Design review of a minibinder against a lipoyl-binding domain-containing protein

The site on this target, a lipoyl-binding domain-containing protein from unclassified Deltaproteobacteria, posed a problem of mixed chemistry. Its strands and loops carried nonpolar side chains among acidic and basic ones, and covering the former risked stripping water from the latter without offering a partner in return.

Target sequence: MKHTYHIMGKSPRKIEVEQVGAGPMQSGDFRLTLDGAEERCSATWTANRVKLVIGHRVHDCYVDHVEGSYTVHIDGRRIPVDLLSDSQLRRRNATGADTSDGSPLVTSPMIGKVVEVHVSIGDTVKVGDGLLVIEAMKMENEIVARRSGRIEAIRVEPGDKVEMGKPLIRFAESEG

Starting binder: MSLREMAPRVLPGMAIYYLIRRERAIREGKSEEELEELFEELVELMREFMEEFEEEMRREERRR

Predicted structure:
């Protein structure tokens, strides 16, 4: 099976990805073609994360986002790629609120299976902290906090199957 | 498919693109500064993509 990624920019490029062996859809050996040249690699991916092995080096890439702000992580380097202006970000930080999402209830954005839960009841988290990982569409998705607060309830554990909209975690309502 | 739906799918592809180029550069013996230039190119690509993403979101909003 061959898949193509189109990279936009001043010089549009494409990457062709072809699975070259039998294996699970989440991992395997691949032929990557870029600029007419081929690379062989092993890859494992989730919905927002890719582990790529090229040249005996392991690369770990993932994307998270909070309220329209995207951060790409590549081998531990962070790339903030949000389009909010600096003044918009300062207003958001100055209010102390995390996002317009303000809801104390964290629900699943997708159908999948919980792989890991990174928090415990009573923990205090801030915007962007990892809460749990859901496997969906052959990829792992990290669910991050969209607001700060204390974890009041966790409605899932590793291995649980979840549907879109299923409550996962509830933040404490301000001392209520 | 709108750009809003594409962002989570496109950003990993940009990371793969960068990693391929970085690995080739390492094999060619490129300097640390040359490797950093590849990273800066990636940042520019992601910023350009997100600008188009924001514009598409504005168009969607107007159609509602």
């Amino acid at each position: 099976m061959k898949h193509t990624y189109h990279i936009m920019g001043k010089s549009p490029r494409k990457i062709e990805v072809e699975q070259v062996g039998a294996g699970p859809m989440q991992s395997g050996d691949f032929r990557l073609t870029l600029d007419g040249a081929e690379e062989r690699c092993s890859a494992t991916w989730t919905a927002n994360r890719v582990k790529l092995v090229i040249g005996h080096r392991v690369h770990d890439c993932y994307v998270d986002h909070v309220e329209g702000s995207y951060t790409v992580h590549i081998d531990g380097r962070r790339i903030p790629v949000d389009l909010l202006s600096d003044s918009q970000l300062r207003r958001r930080n100055a209010t102390g609120a995390d996002t317009s999402d303000g809801s104390p209830l964290v629900t699943s954005p997708m159908i999948g299976k919980v792989v890991e839960v990174h928090v415990s009841i009573g923990d205090t988290v801030k915007v962007g902290d990892g809460l749990l990982v859901i496997e969906a569409m052959k990829m792992e998705n990290e669910i991050v906090a969209r607001r700060s607060g204390r974890i009041e309830a966790i409605r899932v554990e590793p291995g649980d199957k979840v549907e879109m909209g299923k409550p996962l975690i509830r933040f404490a309502e301000s001392e209520g | 498919m709108s750009l809003r739906e594409m962002a989570p799918r496109v950003l990993p592809g940009m990371a793969i693109y960068y990693l391929i180029r970085r690995e080739r550069a390492i094999r060619e013996g490129k300097s640390e500064e040359e490797l950093e230039e590849l990273f800066e190119e990636l940042v520019e690509l992601m910023r350009e993509f997100m600008e188009e993403f924001e514009e598409e979101m504005r168009r969607e909003e107007r159609r509602r």

The binder had 64 residues in two helices and began without a reliably placed complex. All structures and binding outcomes here were computational estimates, and none was measured. Each step edited the template, meaning the best binder so far.

Step 1 made E54->R in helix 2, where the glutamate had no contacts that could be assigned. Predicted affinity rose, and the edit entered the template. In the pose that emerged, the arginine hydrogen-bonded to the backbone of target L84. Removing a negative charge near target D82 and D86 may also have helped.

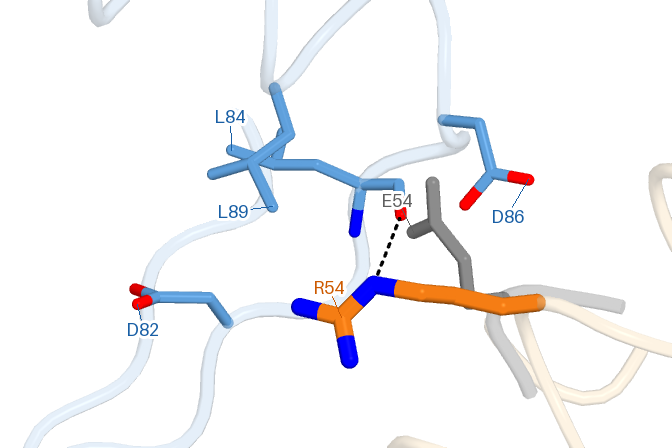
E54->R near target D82, L84 and D86, with the old side chain gray, the new one orange and target residues blue. Here and below, any dashes link polar atoms that lie close in one sampled model; the description keeps to bonds found in a majority of the models.

Step 2, P12->M, replaced a helix 1 proline that had no lasting contact with the target. The edit was predicted to be beneficial and was kept. The binder shifted, and the methionine settled against target R49, V50, C61 and Y62. It probably supplied missing nonpolar surface, and removing proline may have steadied the helix.

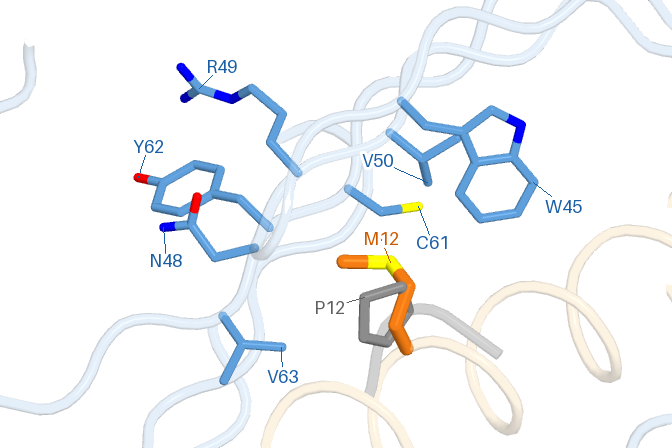
P12->M with target R49, V50, C61 and Y62.

Step 3 tried L3->M at the start of helix 1, where the leucine lay clear of the target. The calculation had no preference, and the template stood. Methionine found no partner either.

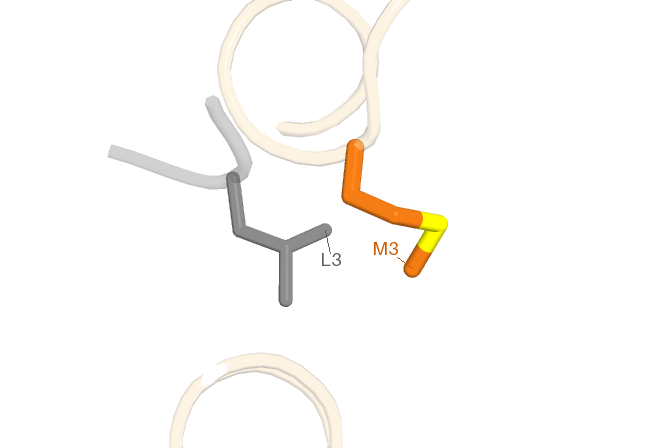
L3->M, with no target residue close enough to draw.

Step 4 was R24->Q. This helix 1 arginine had leaned on target L34 and hydrogen-bonded to the backbones of L34 and A37. Predicted affinity fell, so arginine stayed. Glutamine only grazed target A37 and E39, probably lacking the reach and the array of donors needed for those backbone bonds.

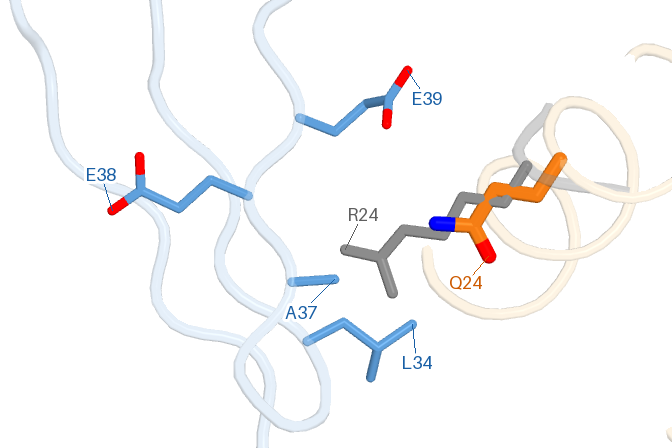
R24->Q beside target L34, A37 and E39.

In step 5, E5->L replaced a helix 1 glutamate that had no regular partner on the target. It was predicted to be neutral and was set aside. The leucine was equally unengaged, so its nonpolar surface apparently went unused.

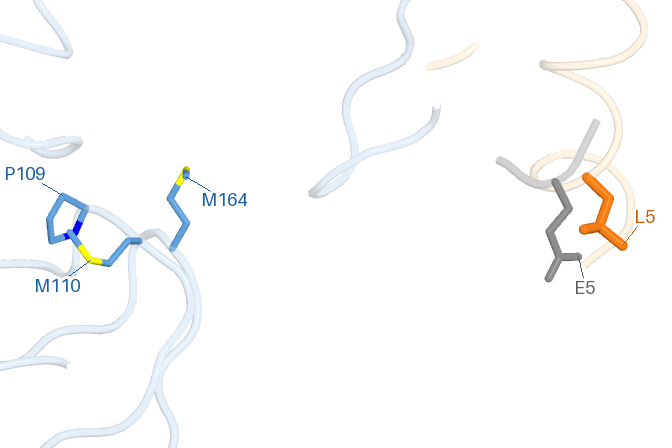
E5->L with target P109, M110 and M164.

Step 6 made R54->Q in helix 2, where the arginine no longer held a steady contact in the current pose. Predicted affinity was essentially unchanged, and arginine remained. Glutamine merely brushed target L83 and L84. This suggested that step 1 owed more to losing glutamate than to any particular bond from arginine.

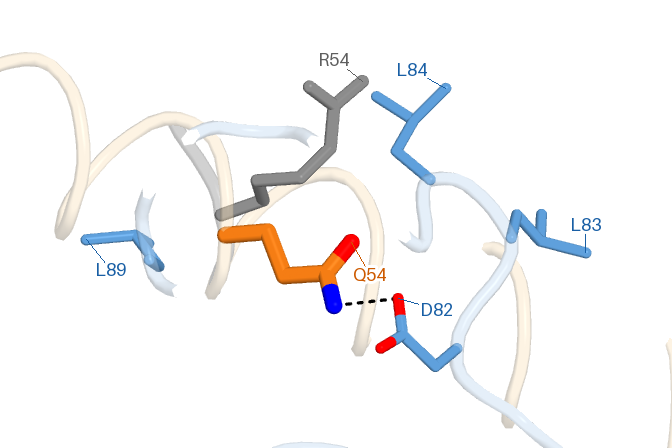
R54->Q near target D82, L83 and L84.

Step 7, S2->N, altered a serine in the binder's N-terminal loop, out of touch with the target. The calculation neither favored nor disfavored it, and it was dropped. Asparagine also stayed off the interface.

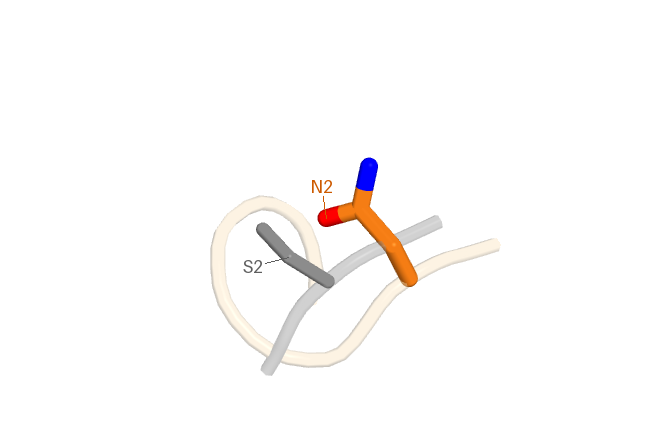
S2->N, with no target residue in drawing range.

Step 8 put M12->L at the helix 1 position resting on target R49, V50, C61 and Y62. The exchange was predicted to be neutral, leaving methionine in place. Leucine lay against target N48, R49, C61 and V63, so the patch seemed to accept either nonpolar shape.

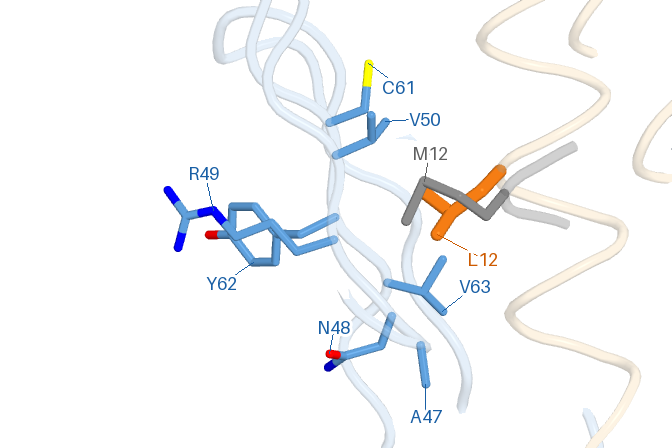
M12->L among target N48, R49, V50, C61, Y62 and V63.

Step 9 combined R4->E/R9->I/F39->E. In helix 1, R4 had rested on target H65 and bonded through its backbone to Y70, while R9 skimmed target A47. In helix 2, F39 had covered target R77 and I79. The set was predicted to weaken binding and was discarded. Binder E4 scarcely reached its old partners, and I9 had none. The new glutamate at 39 formed a salt bridge with target R77, but binder E36 lost its own, and binder F39 and M46 no longer covered target I79. Lost nonpolar contact was a plausible cause, though no edit could be singled out.

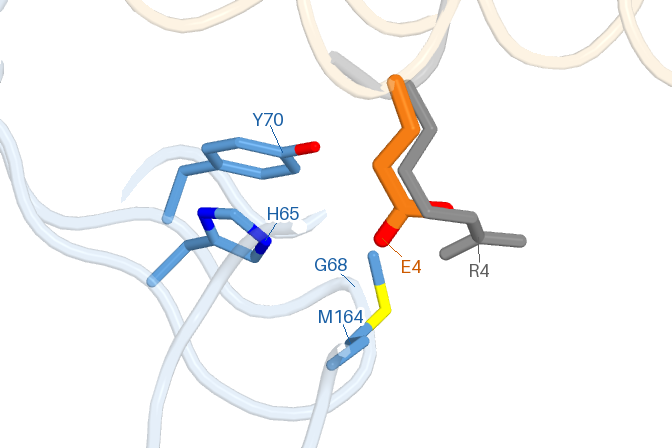
R4->E with target H65, G68 and Y70.

Step 10 tested I26->L in helix 1, where isoleucine lay alongside target R57. Predicted affinity held level, and the template was unchanged. Leucine kept the contact, which apparently did not depend on where the side chain branched.

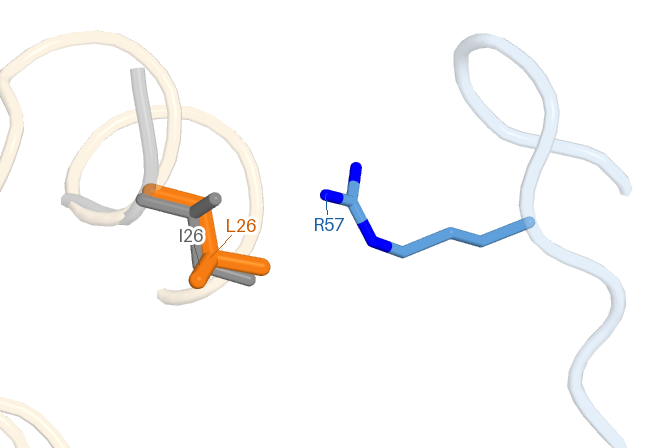
I26->L next to target R57.

Step 11, L19->V, shortened a helix 1 side chain that sat against target H59. The calculation favored it, and it joined the template. Valine still met H59, while binder A15 gained contact with target C61 and binder I16 with target Y5 and I15. The smaller residue may have let this stretch of helix seat closer to the strands, although binder R4 lost its contacts with target H65 and Y70.

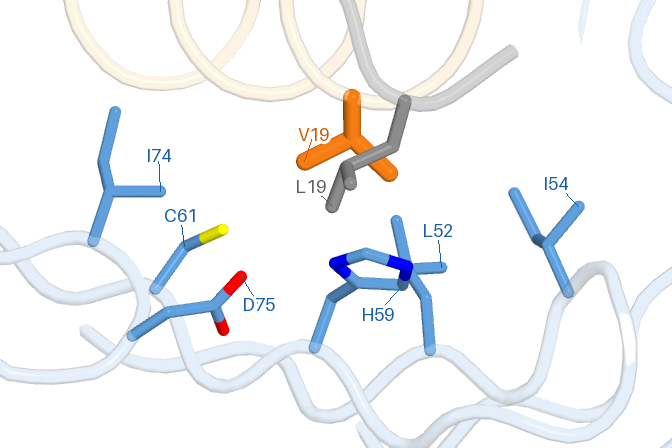
L19->V with target L52, I54, H59, C61 and I74.

Step 12 made R24->E in helix 1. The arginine still touched target L34 and bonded to the L34 and A37 backbones, and it now also formed a salt bridge with target E39. Predicted affinity fell steeply, and the edit was rejected. The complex could no longer be placed reliably. Glutamate cannot donate to backbone carbonyls, and target E39 would probably repel it.

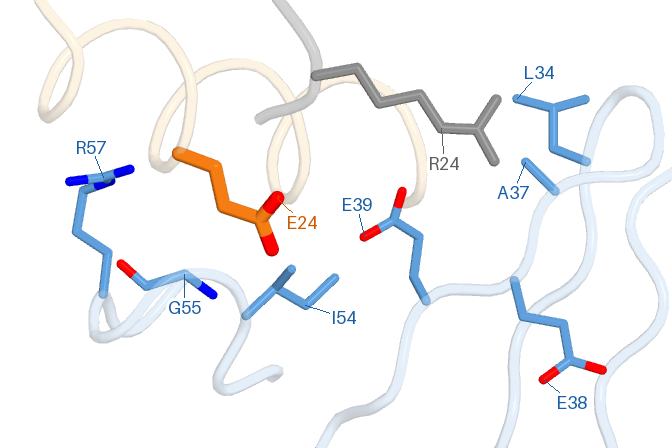
R24->E near target L34, A37, E38 and E39.

In step 13, S2->M changed the unengaged serine of the binder's N-terminal loop. This was predicted to be neutral, and serine was retained. Even the longer side chain found no steady hold on the target.

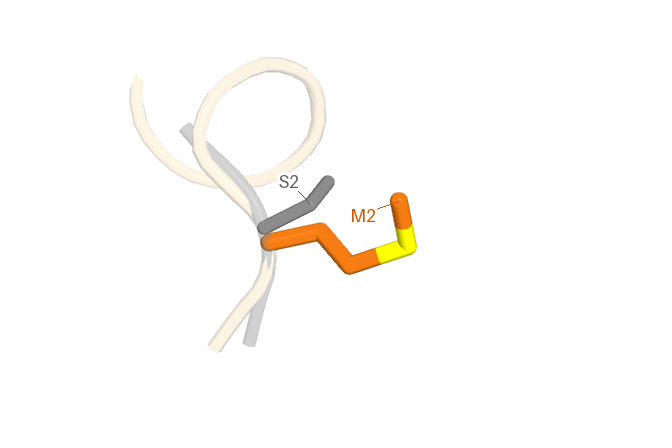
S2->M, with no target residue near enough to show.

Step 14 made I16->A/V19->H/R24->M, all in helix 1. I16 had nestled among target Y5, I15, W45 and L52, V19 had met target H59, and R24 had bonded to target L34, A37 and E39. The combination was predicted to be strongly deleterious and was not kept. No dependable pose remained. Alanine presumably left a gap, histidine may have crowded position 19, and methionine could not replace arginine's polar bonds, but their shares could not be separated.

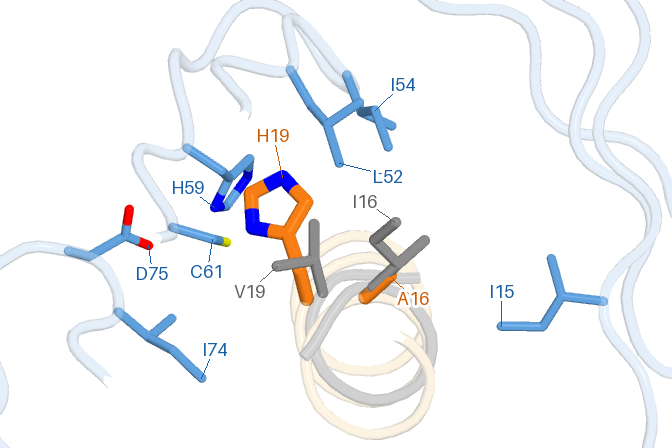
I16->A and V19->H with target I15, L52, H59 and C61.

Step 15, E36->D, shortened a helix 2 glutamate that formed a salt bridge with target R77. Predicted affinity hardly moved, and glutamate stayed. Aspartate lost the bridge. Either that pair was worth little, or new contacts from binder R4 and F53 to target Y70 offset it.

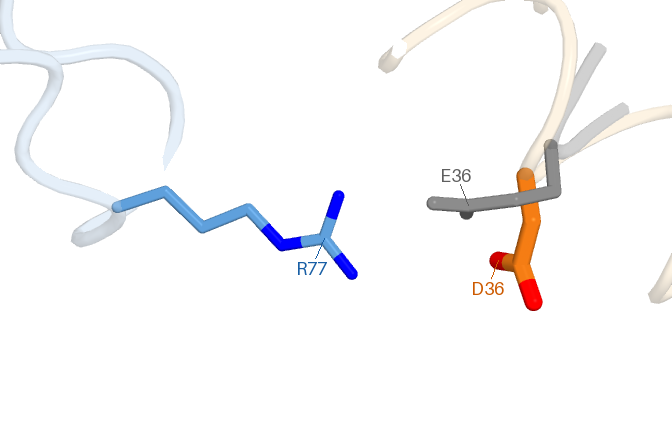
E36->D beside target R77.

Step 16 brought together I20->V/E23->H/E48->Q. In helix 1, I20 had touched target I15, L32, L34 and E39, and E23 had lain against target I54, with a hydrogen bond to H59 and a salt bridge to R57. E48 in helix 2 had no stable partner. These edits were predicted to strengthen binding, and all were carried forward. Valine kept only target L34, histidine rested on target I54 and hydrogen-bonded to target E39, and glutamine lightly touched target M8 and G9. Binder M14 also reached target M8. Replacing an acid near target E39 with a donor may have helped, but none of the edits was tested alone.

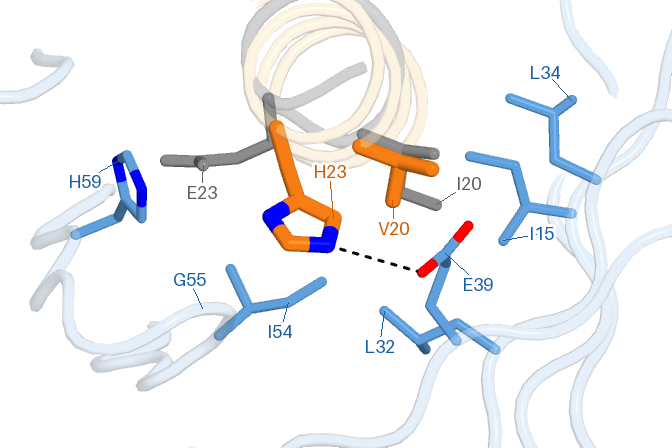
E23->H and I20->V with target L34, E39, I54 and H59.

Step 17 tried F53->L in helix 2, where the ring covered target L83 and L84. The calculation was indifferent, so phenylalanine remained. Leucine retained only L83, but binder M50 and M57 also came to touch that residue and perhaps made up the difference.

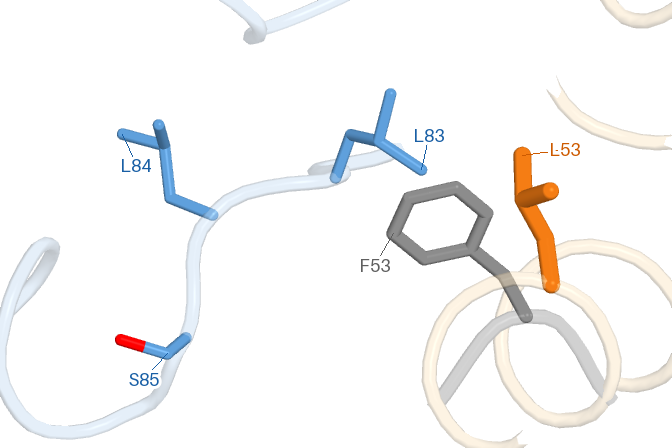
F53->L with target L83, L84 and S85.

Step 18 made R24->N in helix 1, where arginine lay against target L34 and E39, bonded to the L34 and A37 backbones and paired with the charge of E39. The edit was heavily disfavored by the calculation and was rejected. Asparagine made only glancing contact with target E39. Short and uncharged, it could apparently supply neither the backbone bonds nor the salt bridge.

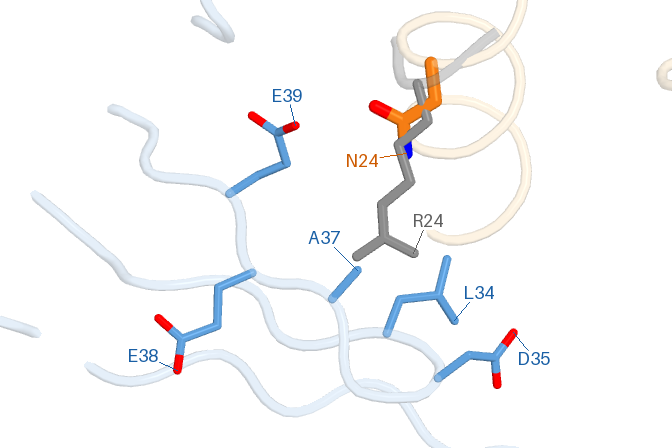
R24->N near target L34, A37 and E39.

The best design overall was the template from step 16, carrying P12->M/L19->V/I20->V/E23->H/E48->Q/E54->R. It had a confidently modelled interface and was predicted to bind far better than the start.

Final binder: MSLREMAPRVLMGMAIYYVVRRHRAIREGKSEEELEELFEELVELMRQFMEEFREEMRREERRR

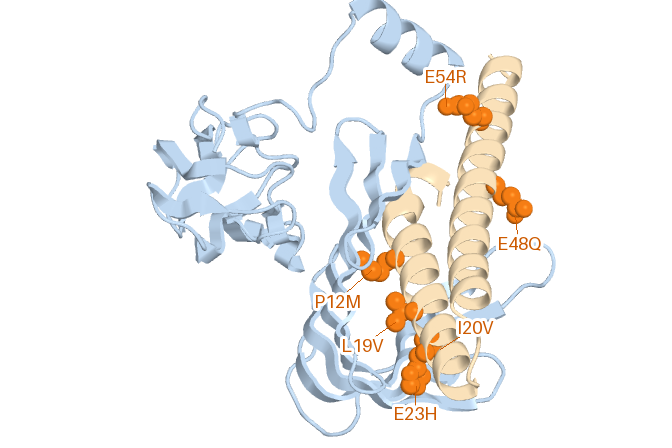
The final complex, with the target pale blue, the binder pale orange and side chains that differ from the start as orange spheres.

The predictions most clearly favored arginine at binder position 24, a long, positive donor able to reach the backbones of target L34 and A37 and the side chain of E39. Glutamine, asparagine and glutamate were all disfavored there. Binder H23 and R27 also engaged target E39 in the final model, although their separate worth was unknown.

Along the rest of helix 1, the calculation favored methionine or leucine over proline at position 12, near target R49 and V50, and the compact valine over leucine at 19, against target H59. Binder L11, I16 and Y17 covered further nonpolar surface on the strands. In helix 2, binder F39, L42, V43 and M46 gathered around target I79, and F49 and F53 met target L83. These looked worth keeping nonpolar, though mostly on structural evidence, and leucine served as well as phenylalanine at 53.

Beside the target's D82 to D86 stretch, the predictions favored arginine or glutamine at binder position 54 and argued against an acid. Edits at binder positions 2, 3 and 5 brought no predicted gain, and salt bridges to target R57 and R77 were an unreliable guide. What the calculation favored overall was close nonpolar contact along the strands, with arginine's bonds at position 24 left intact.